# Side-chain mutations in a helical minibinder against a DUF5675 domain-containing protein from Pseudomonadota

Target, DUF5675 domain-containing protein: MELTLKRRIFTDESTIGELLSEQGEHVCYVLEDRMREISGKPVSQWKVAGATAIPTGRYRIIWDMSNRFKKETLRLLNVPGYEGIRIHKGNRSKETEGCLLPETAVSEDLVSHSADALERIEKLICPCLAQEEVWITIANETV

Starting minibinder, the first reference: QLPEEIEEIAEEAAKEASDEEAFEVISKRANKIIKKYGIKSRREARKILIRLIMALDKIRRKRRQ

All structures and effects described here come from a structure prediction model; binding has not been measured.

## 1. Phe23Tyr/Asp57Pro

The first mutant changes two binder residues. Phe23, on helix 2, lies against the target's Arg8 and Ile9. Asp57, near the end of helix 3, hydrogen-bonds to the target's Tyr29 and also contacts Ala105. The mutant ranks level with the reference, which is retained. Tyr23 still touches Arg8 but no longer Ile9, while Pro57 has only a marginal contact with Tyr29. Proline cannot replace the side-chain hydrogen bond of aspartate, yet the prediction shows no net cost. The two mutations are not separated, so one may offset the other.

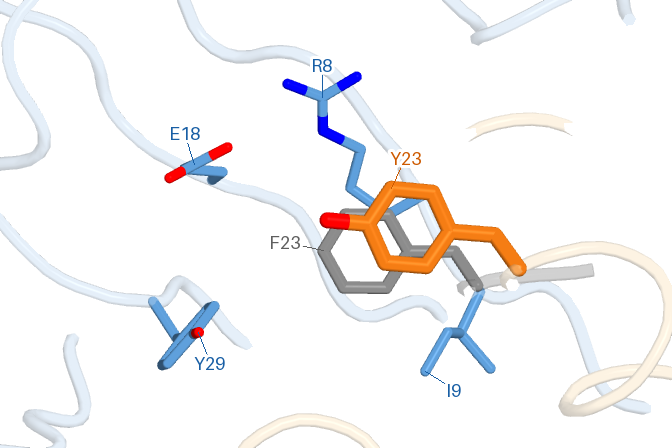
Close-up of Phe23Tyr with target residues Arg8, Ile9, Glu18 and Tyr29; the old side chain is gray, the new one orange and the target's residues blue. In every panel, a dashed line is a polar contact in that particular model; some don't hold up in repeat predictions, and the text doesn't count them.

## 2. Phe23Ile/Asn31Leu

This mutant places aliphatic side chains at two helix 2 positions. In the reference, Phe23 contacts the target's Arg8 and Ile9, and Asn31 touches Thr11 while its side chain hydrogen-bonds to the backbone of Asp12. Predicted affinity falls, and the reference stays in place. Neither new side chain is positioned reliably, so there are no new contacts to compare. One likely factor is that leucine cannot make the hydrogen bond that Asn31 gives to Asp12, although the share of each mutation is unknown.

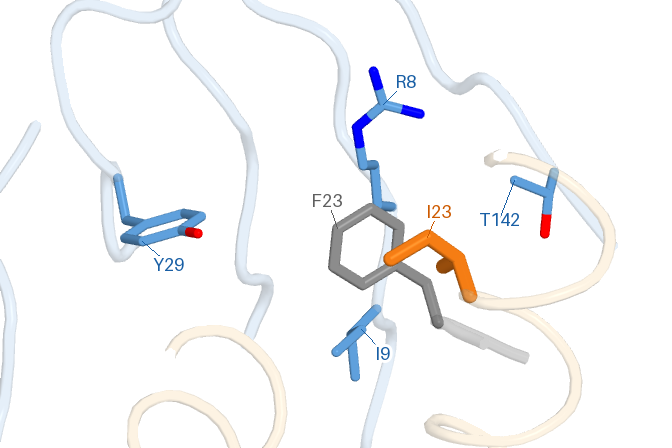
Close-up of Phe23Ile with target residues Arg8, Ile9, Tyr29 and Thr142.

## 3. Pro3Glu/Arg42Lys

Pro3, on helix 1, has no steady contact with the target. Arg42, on helix 3, forms a salt bridge with the target's Asp33, hydrogen-bonds through its side chain to the backbone of Gly50 and touches Ala51. The predicted effect of the pair is neutral, and the reference is kept. Glu3 remains without a steady contact, and Lys42 makes only light contact with Glu13, Gly50 and Ala51. Lysine preserves the positive charge in this acidic neighborhood, which may be why the weaker contacts carry no visible penalty.

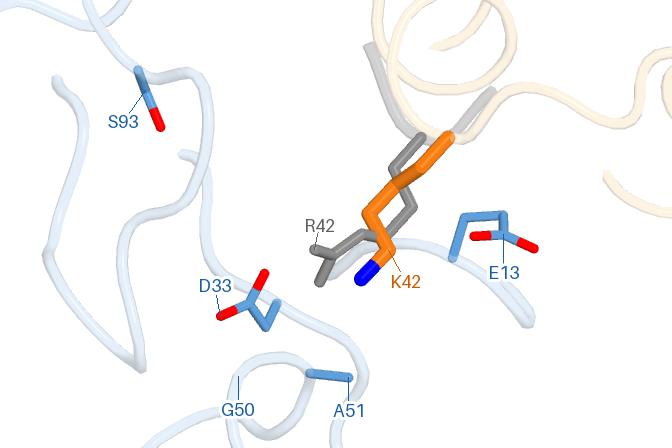
Close-up of Arg42Lys with target residues Glu13, Asp33, Gly50, Ala51 and Ser93.

## 4. Arg42Glu/Asp57Ser

The same Arg42, with its salt bridge to the target's Asp33 and its links to Gly50 and Ala51, is now changed to glutamate. Alongside it, Asp57, which bonds to Tyr29 and contacts Ala105, becomes serine. The mutant ranks worse than the reference, which is not replaced. The model gives no dependable placement for either new side chain. Reversing the charge at position 42 would set a negative group near Asp33, a probable source of repulsion, but the contribution of Asp57Ser cannot be excluded.

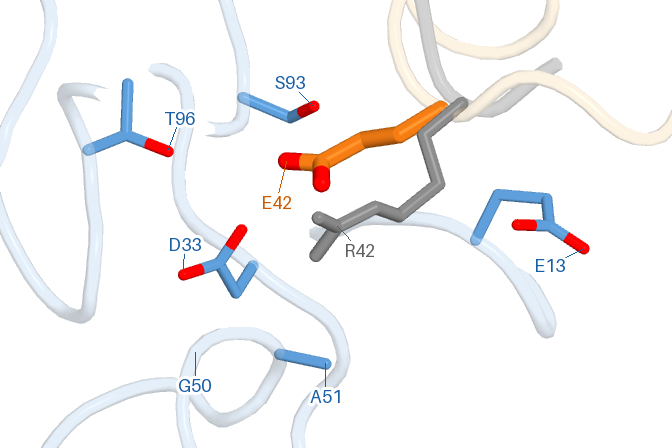
Close-up of Arg42Glu, laid onto the pose of the earlier design, with target residues Glu13, Asp33, Gly50, Ala51, Ser93 and Thr96.

## 5. Glu24Arg

Glu24, on helix 2, has no steady contact with the target in the reference. Here it alone is mutated, exchanging a negative side chain for a longer, positive one. The predicted effect is positive, and the Glu24Arg mutant becomes the new reference. Arg24 now touches the target's Val143, close to the end of the chain. The extra reach of arginine probably explains this contact, though a single contact may not account for the whole gain.

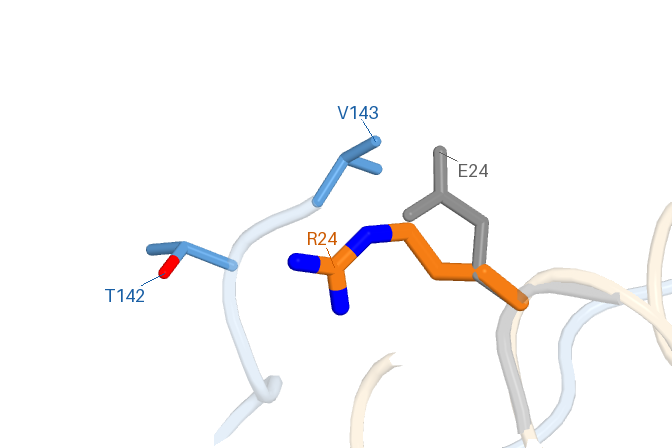
Close-up of Glu24Arg with target residues Thr142 and Val143.

## 6. Phe23Tyr/Ile50Leu

Phe23Tyr returns, now with a helix 3 mutation. Phe23 contacts the target's Arg8 and Ile9; Ile50 contacts Glu103. Predicted affinity rises by a large margin, and both mutations are carried forward with Glu24Arg in the new reference.

Tyr23 keeps Arg8, gives up Ile9 and gains Glu141. Leu50 touches Ile16, Tyr29, Glu103 and Val106. Elsewhere, the binder's Arg43 reaches Leu110 and Lys47 reaches Glu108, also hydrogen-bonding to its backbone, while Arg42 loses its bond to Gly50. The wider apolar contact of Leu50 is a plausible contributor, but the pair does not isolate it.

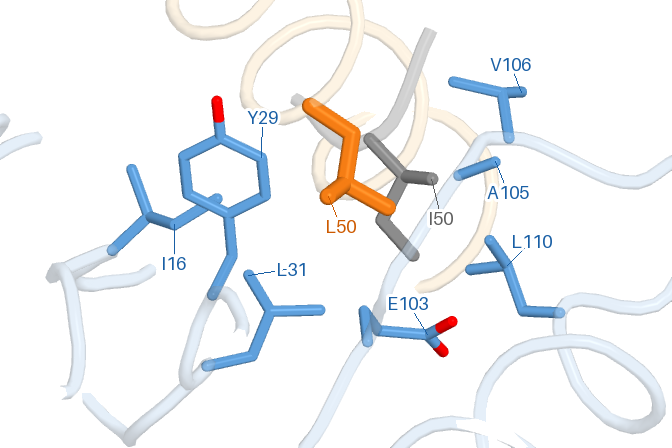
Close-up of Ile50Leu with target residues Ile16, Tyr29, Leu31, Glu103, Ala105, Val106 and Leu110.

## 7. Arg46His/Ile53Met

Both positions are on helix 3. Arg46 contacts the target's Ser14 and Leu31, hydrogen-bonds to Ser14 and forms a salt bridge with Asp33. Ile53 sits against Arg8, Ile9, Ile16 and Tyr29. The mutant ranks far worse, leaving the reference unchanged. His46 retains only Leu31, whereas Met53 keeps all four of its neighbors. Contacts from the binder's Glu20 and Arg24 to the end of the target chain also disappear. Loss of the salt bridge to Asp33 is one likely cost; the contacts of Met53 reveal no clear defect.

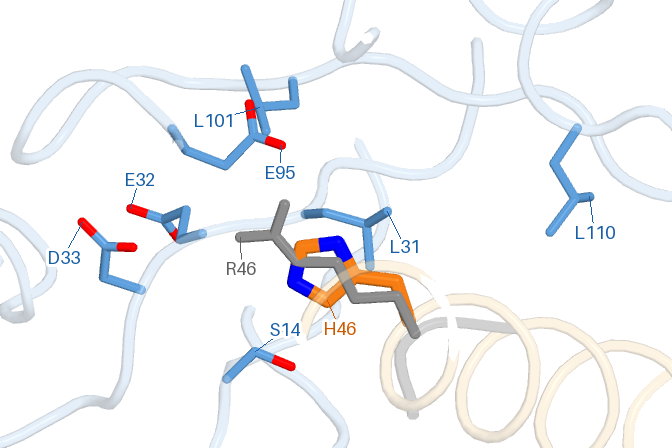
Close-up of Arg46His with target residues Ser14, Leu31, Glu32, Asp33, Glu95, Leu101 and Leu110.

## 8. Arg42Lys/Met54Gln

Arg42 now holds only its salt bridge with the target's Asp33. Met54, further along helix 3, contacts Tyr29 and Ala105. With both mutated, the predicted effect is negative, and the reference stands. Lys42 preserves the salt bridge. Gln54 keeps both of its neighbors and adds side-chain hydrogen bonds to the backbone of Thr104 and Val106. These local contacts look favorable and do not explain the lower rank, although Arg43 loses Leu110 and Lys47 loses Val106 elsewhere in the interface.

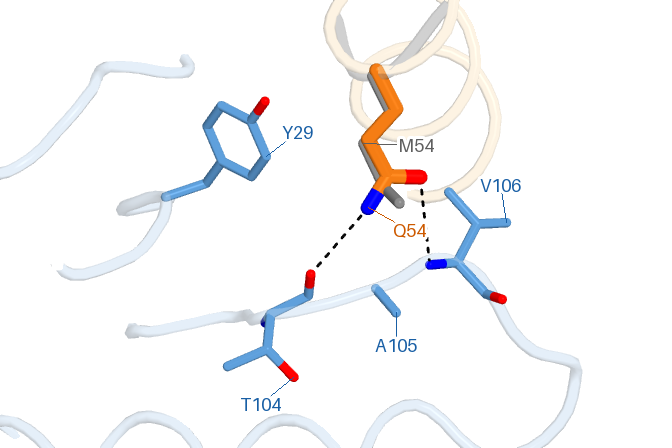
Close-up of Met54Gln with target residues Tyr29, Thr104, Ala105 and Val106.

## 9. Arg43Glu/Arg46Asn

Two helix 3 arginines are replaced together. Arg43 contacts the target's Asp109 and Leu110, and Arg46 combines its contacts to Ser14 and Leu31 with a salt bridge to Asp33. Relative to the reference, which remains, predicted affinity falls sharply. Glu43 turns up beside Arg92 instead, while Asn46 keeps the hydrogen bond to Ser14 and the contact with Leu31 but loses Asp33. Removing positive charge near two target aspartates probably hurts, and the double mutant does not show which position matters more.

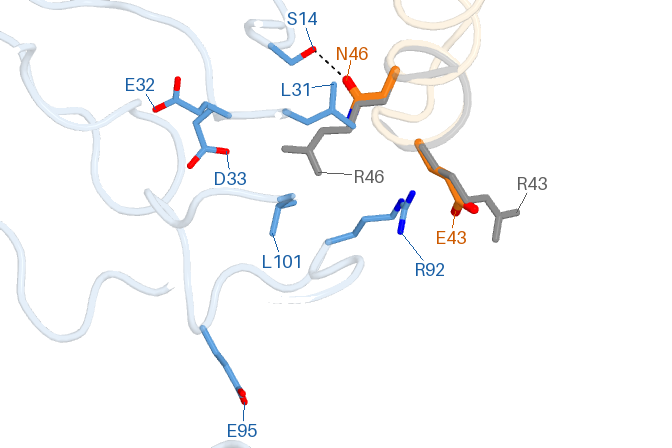
Close-up of Arg46Asn and Arg43Glu with target residues Ser14, Leu31, Glu32, Asp33, Arg92, Glu95 and Leu101.

## 10. Met54Glu

This single mutation puts a negative charge where Met54 contacts the target's Tyr29 and Ala105. The mutant ranks worse, and the reference is retained. Glu54 has only faint contact with Tyr29, Ala105 and Val106. The binder's Tyr23, Arg43 and Lys47 also lose contacts, with Glu141, Leu110 and Val106 respectively. A charged side chain is probably a poor match for the apolar surface of Ala105 and Val106.

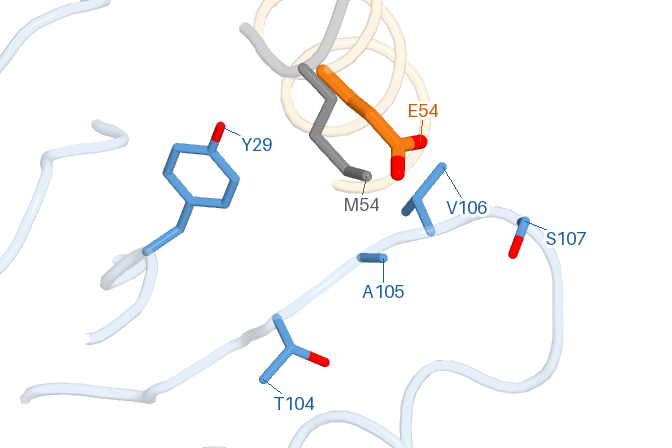
Close-up of Met54Glu with target residues Tyr29, Thr104, Ala105, Val106 and Ser107.

## 11. Arg51Asn/Ile53Met

Arg51 touches the target's Val106, and Ile53 is surrounded by Arg8, Ile9, Ile16 and Tyr29. Changing both gives a strongly negative predicted effect, so neither mutation enters the reference. Asn51 makes just a slight contact with Leu110. Met53 again keeps the four contacts of isoleucine, while Arg42 regains its hydrogen bond to the backbone of Gly50. The shorter Asn51 may give up useful reach, but the contacts do not account for so large a drop.

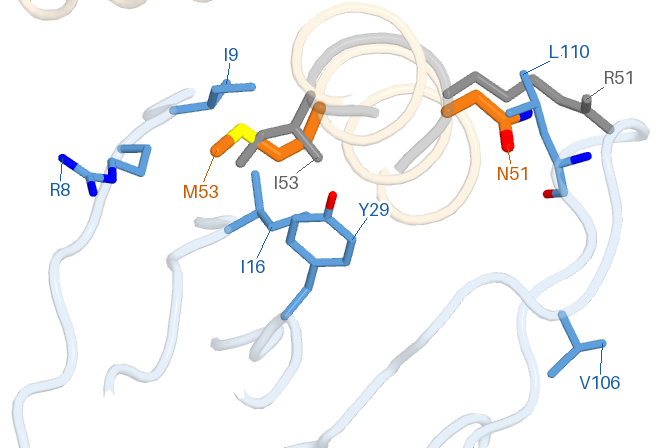
Close-up of Ile53Met and Arg51Asn with target residues Arg8, Ile9, Ile16, Tyr29, Val106 and Leu110.

## 12. Ser27Leu/Arg51Gln

Ser27, on helix 2, hydrogen-bonds through its side chain to the backbone of the target's Phe10. Arg51 contacts Val106. The mutant carrying both mutations ranks far below the reference, which does not change. Neither Leu27 nor Gln51 has a trustworthy predicted position. Leucine cannot make the hydrogen bond of Ser27, which likely contributes, but the part played by Arg51Gln remains open.

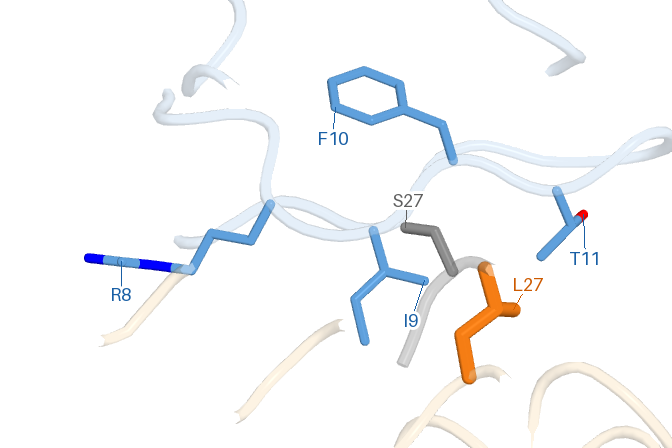
Close-up of Ser27Leu with target residues Arg8, Ile9, Phe10 and Thr11.

## 13. Met54Gln

Met54Gln is now tested alone, at the site where methionine contacts the target's Tyr29 and Ala105. Predicted affinity falls, and the reference keeps Met54. Gln54 still touches Ala105 and hydrogen-bonds to the backbone of Val106, but its contact with Tyr29 is gone. Tyr23, Arg24 and Arg43 also lose contacts with Glu141, Val143 and Leu110. The hydrogen bond apparently does not repay the loss of apolar contact in this setting.

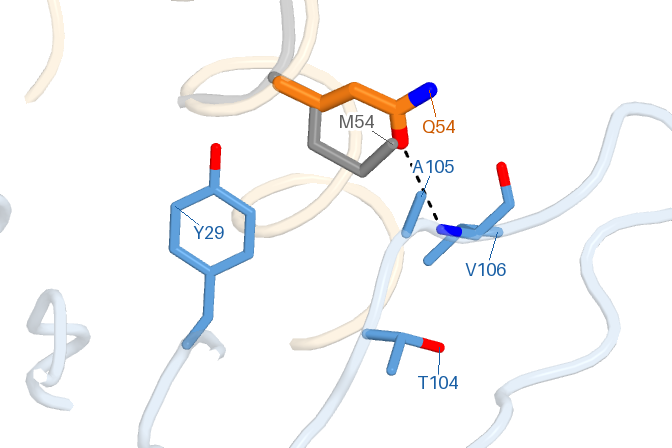
Close-up of Met54Gln as a single mutation with target residues Tyr29, Thr104, Ala105 and Val106.

## 14. Arg46His

Arg46His is likewise examined alone. Arg46 touches the target's Ser14 and Leu31, hydrogen-bonds to Ser14 and pairs with Asp33. The mutant ranks worse, and Arg46 stays in the reference. His46 keeps contact with Ser14 and Leu31 but has neither the hydrogen bond nor the salt bridge. The lost charge pairing with Asp33 is the likeliest reason, while lost contacts from Arg43, Lys47 and Leu50 may add to it.

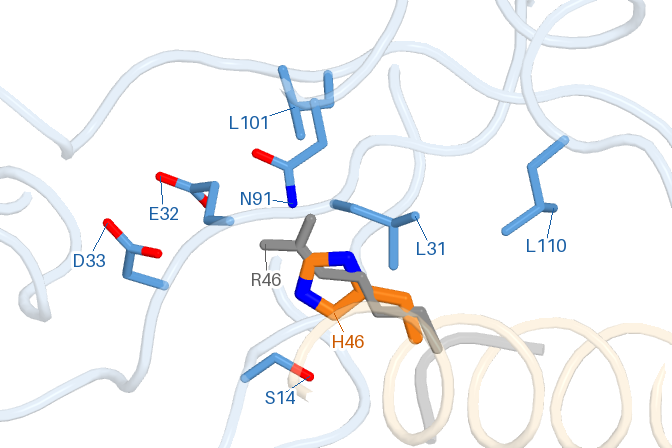
Close-up of Arg46His as a single mutation with target residues Ser14, Leu31, Glu32, Asp33, Asn91, Leu101 and Leu110.

## 15. Ile26Ala/Met54Gln

Ile26, on helix 2, contacts the target's Ile9; Met54 contacts Tyr29 and Ala105. This mutant shortens the first and makes the second polar. It ranks better, so both mutations join Phe23Tyr, Glu24Arg and Ile50Leu in the new reference.

Ala26 still touches Ile9. Gln54 keeps Tyr29 and Ala105 and hydrogen-bonds to the backbone of Val106. Ser27, Ile34 and Leu49 gain contacts with Phe10, Thr11 and Thr15, though Glu20 and Arg24 lose theirs. Since Met54Gln alone is unfavorable, Ile26Ala appears to help when Gln54 is present, perhaps because the smaller side chain permits a better fit.

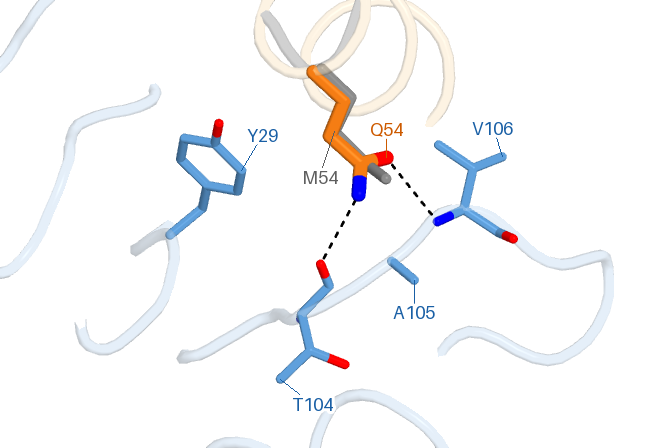
Close-up of Met54Gln from the Ile26Ala/Met54Gln mutant with target residues Tyr29, Thr104, Ala105 and Val106.

## 16. Arg46His

The same histidine mutation is placed in the updated reference, where Arg46 contacts the target's Leu31 and forms a salt bridge with Asp33. The mutant and the reference rank about equally, and arginine is kept. His46 retains Leu31 and gains a hydrogen bond to Ser14, but loses the salt bridge. The new bond may compensate for the lost charge pairing, which would make the need for arginine dependent on the surrounding interface.

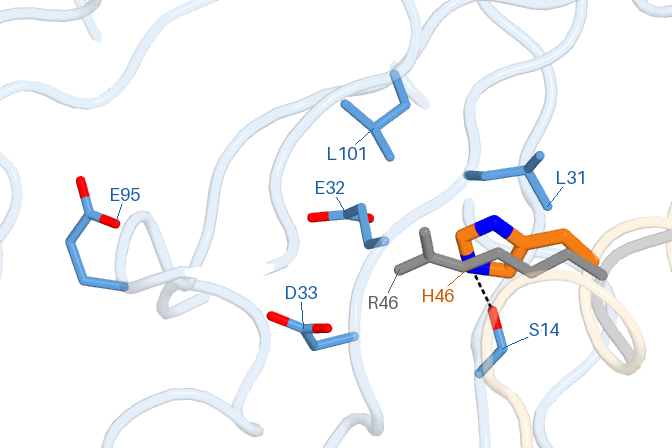
Close-up of Arg46His in the updated reference with target residues Ser14, Leu31, Glu32, Asp33, Glu95 and Leu101.

## 17. Leu52Phe/Ile53Phe

Two neighboring helix 3 residues become phenylalanine. Leu52 contacts the target's Ile9, and Ile53 contacts Arg8, Ile9, Ile16 and Tyr29. The predicted effect is strongly negative, and the reference persists. Phe52 has no steady contact, whereas Phe53 retains every neighbor of Ile53 and adds Gly17 and Glu18. More contacts therefore do not mean a better rank here; the added bulk is probably hard to accommodate, at one position or both.

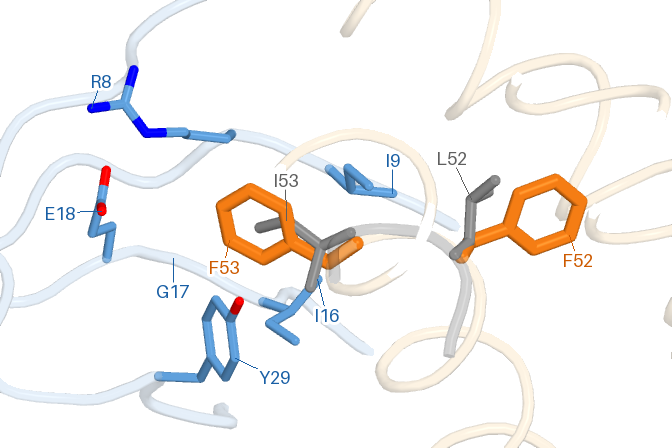
Close-up of Ile53Phe and Leu52Phe with target residues Arg8, Ile9, Ile16, Gly17, Glu18 and Tyr29.

## 18. Ser27Tyr/Leu50Trp

Ser27 touches the target's Phe10 and hydrogen-bonds to its backbone. Leu50 contacts Ile16, Tyr29, Glu103 and Ala105. Both are exchanged for large aromatic residues. The mutant ranks far worse, and the reference is unaltered. The model cannot settle either aromatic side chain with confidence. Their size is the probable difficulty, since both replace smaller residues already in contact with the target, but the two effects cannot be divided.

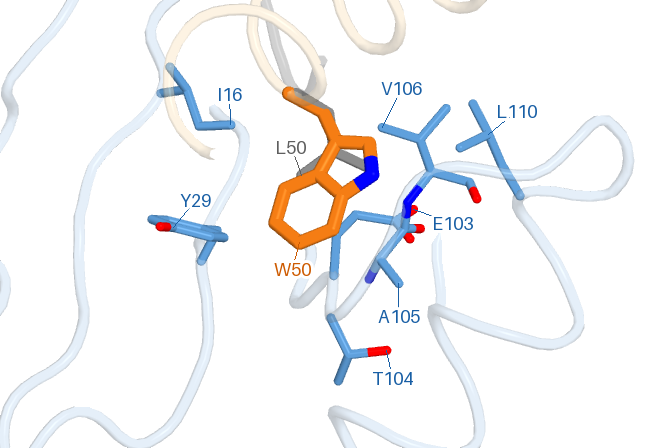
Close-up of Leu50Trp, laid onto the pose of the earlier design, with target residues Ile16, Tyr29, Glu103, Thr104, Ala105, Val106 and Leu110.

## 19. Glu20Gln

Glu20, on helix 2, contacts the target's Thr142. The mutation removes its negative charge while nearly preserving its size. Predicted affinity is essentially unchanged, and Glu20 remains in the reference. Gln20 makes slight contact with Glu141 and Thr142. Neutralizing a side chain near Glu141 could be expected to ease repulsion, but no benefit appears, so this charge seems to matter little here.

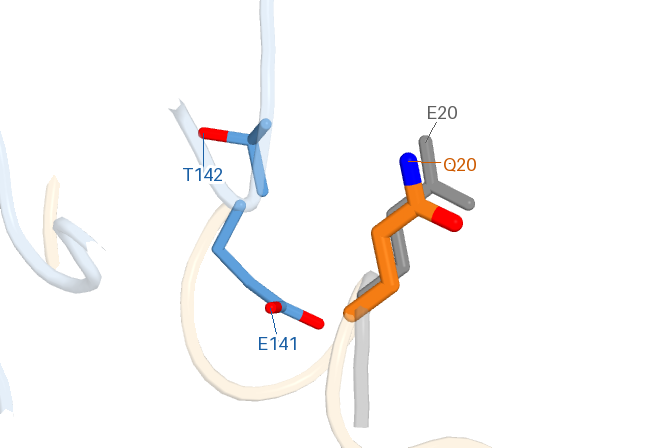
Close-up of Glu20Gln with target residues Glu141 and Thr142.

## The final design

The best design overall is the reference established by Ile26Ala/Met54Gln. It carries Phe23Tyr, Glu24Arg, Ile26Ala, Ile50Leu and Met54Gln, and it ranks far better than the starting minibinder.

Final minibinder: QLPEEIEEIAEEAAKEASDEEAYRVASKRANKIIKKYGIKSRREARKILLRLIQALDKIRRKRRQ

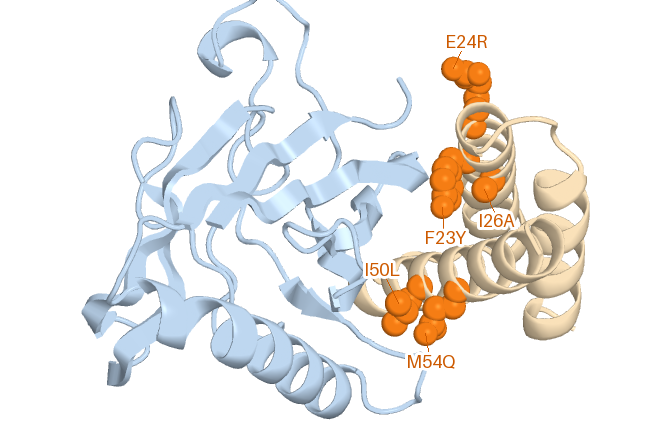
The whole final complex, with the target pale blue, the binder pale orange and the side chains that differ from the start shown as orange spheres.

## What this target wants from a binder

The predictions favor a compact apolar center on helix 3. Leu49, Leu50, Leu52 and Ile53 face a target surface that includes Ile9, Ile16 and Tyr29. Leucine at 50 appears well suited, and isoleucine at 53 is the safest choice: every mutant that changes it ranks far worse, although always with a second mutation. Large aromatic residues at 50, 52 and 53 are best avoided, with the same caution about paired changes.

Around this center, positive charge suits the target's acidic residues. At 42, arginine or lysine is tolerated near Asp33, while glutamate appears unfavorable. Arginine at 46 is a sound default, but histidine costs little in the final setting. Arg43 and Arg51 are also better kept, though neither is tested alone.

On helix 2, a small polar residue at 27 and asparagine at 31 can hydrogen-bond to the target's backbone, and the larger apolar replacements tried there come with losses. Tyrosine is acceptable at 23, and arginine at 24 is favorable. Alanine at 26 works together with glutamine at 54, whereas glutamine without that partner, or glutamate, ranks worse than methionine. The broader lesson is that a mutation should be judged in its surroundings, and that neither extra contacts nor an extra hydrogen bond guarantees a better prediction.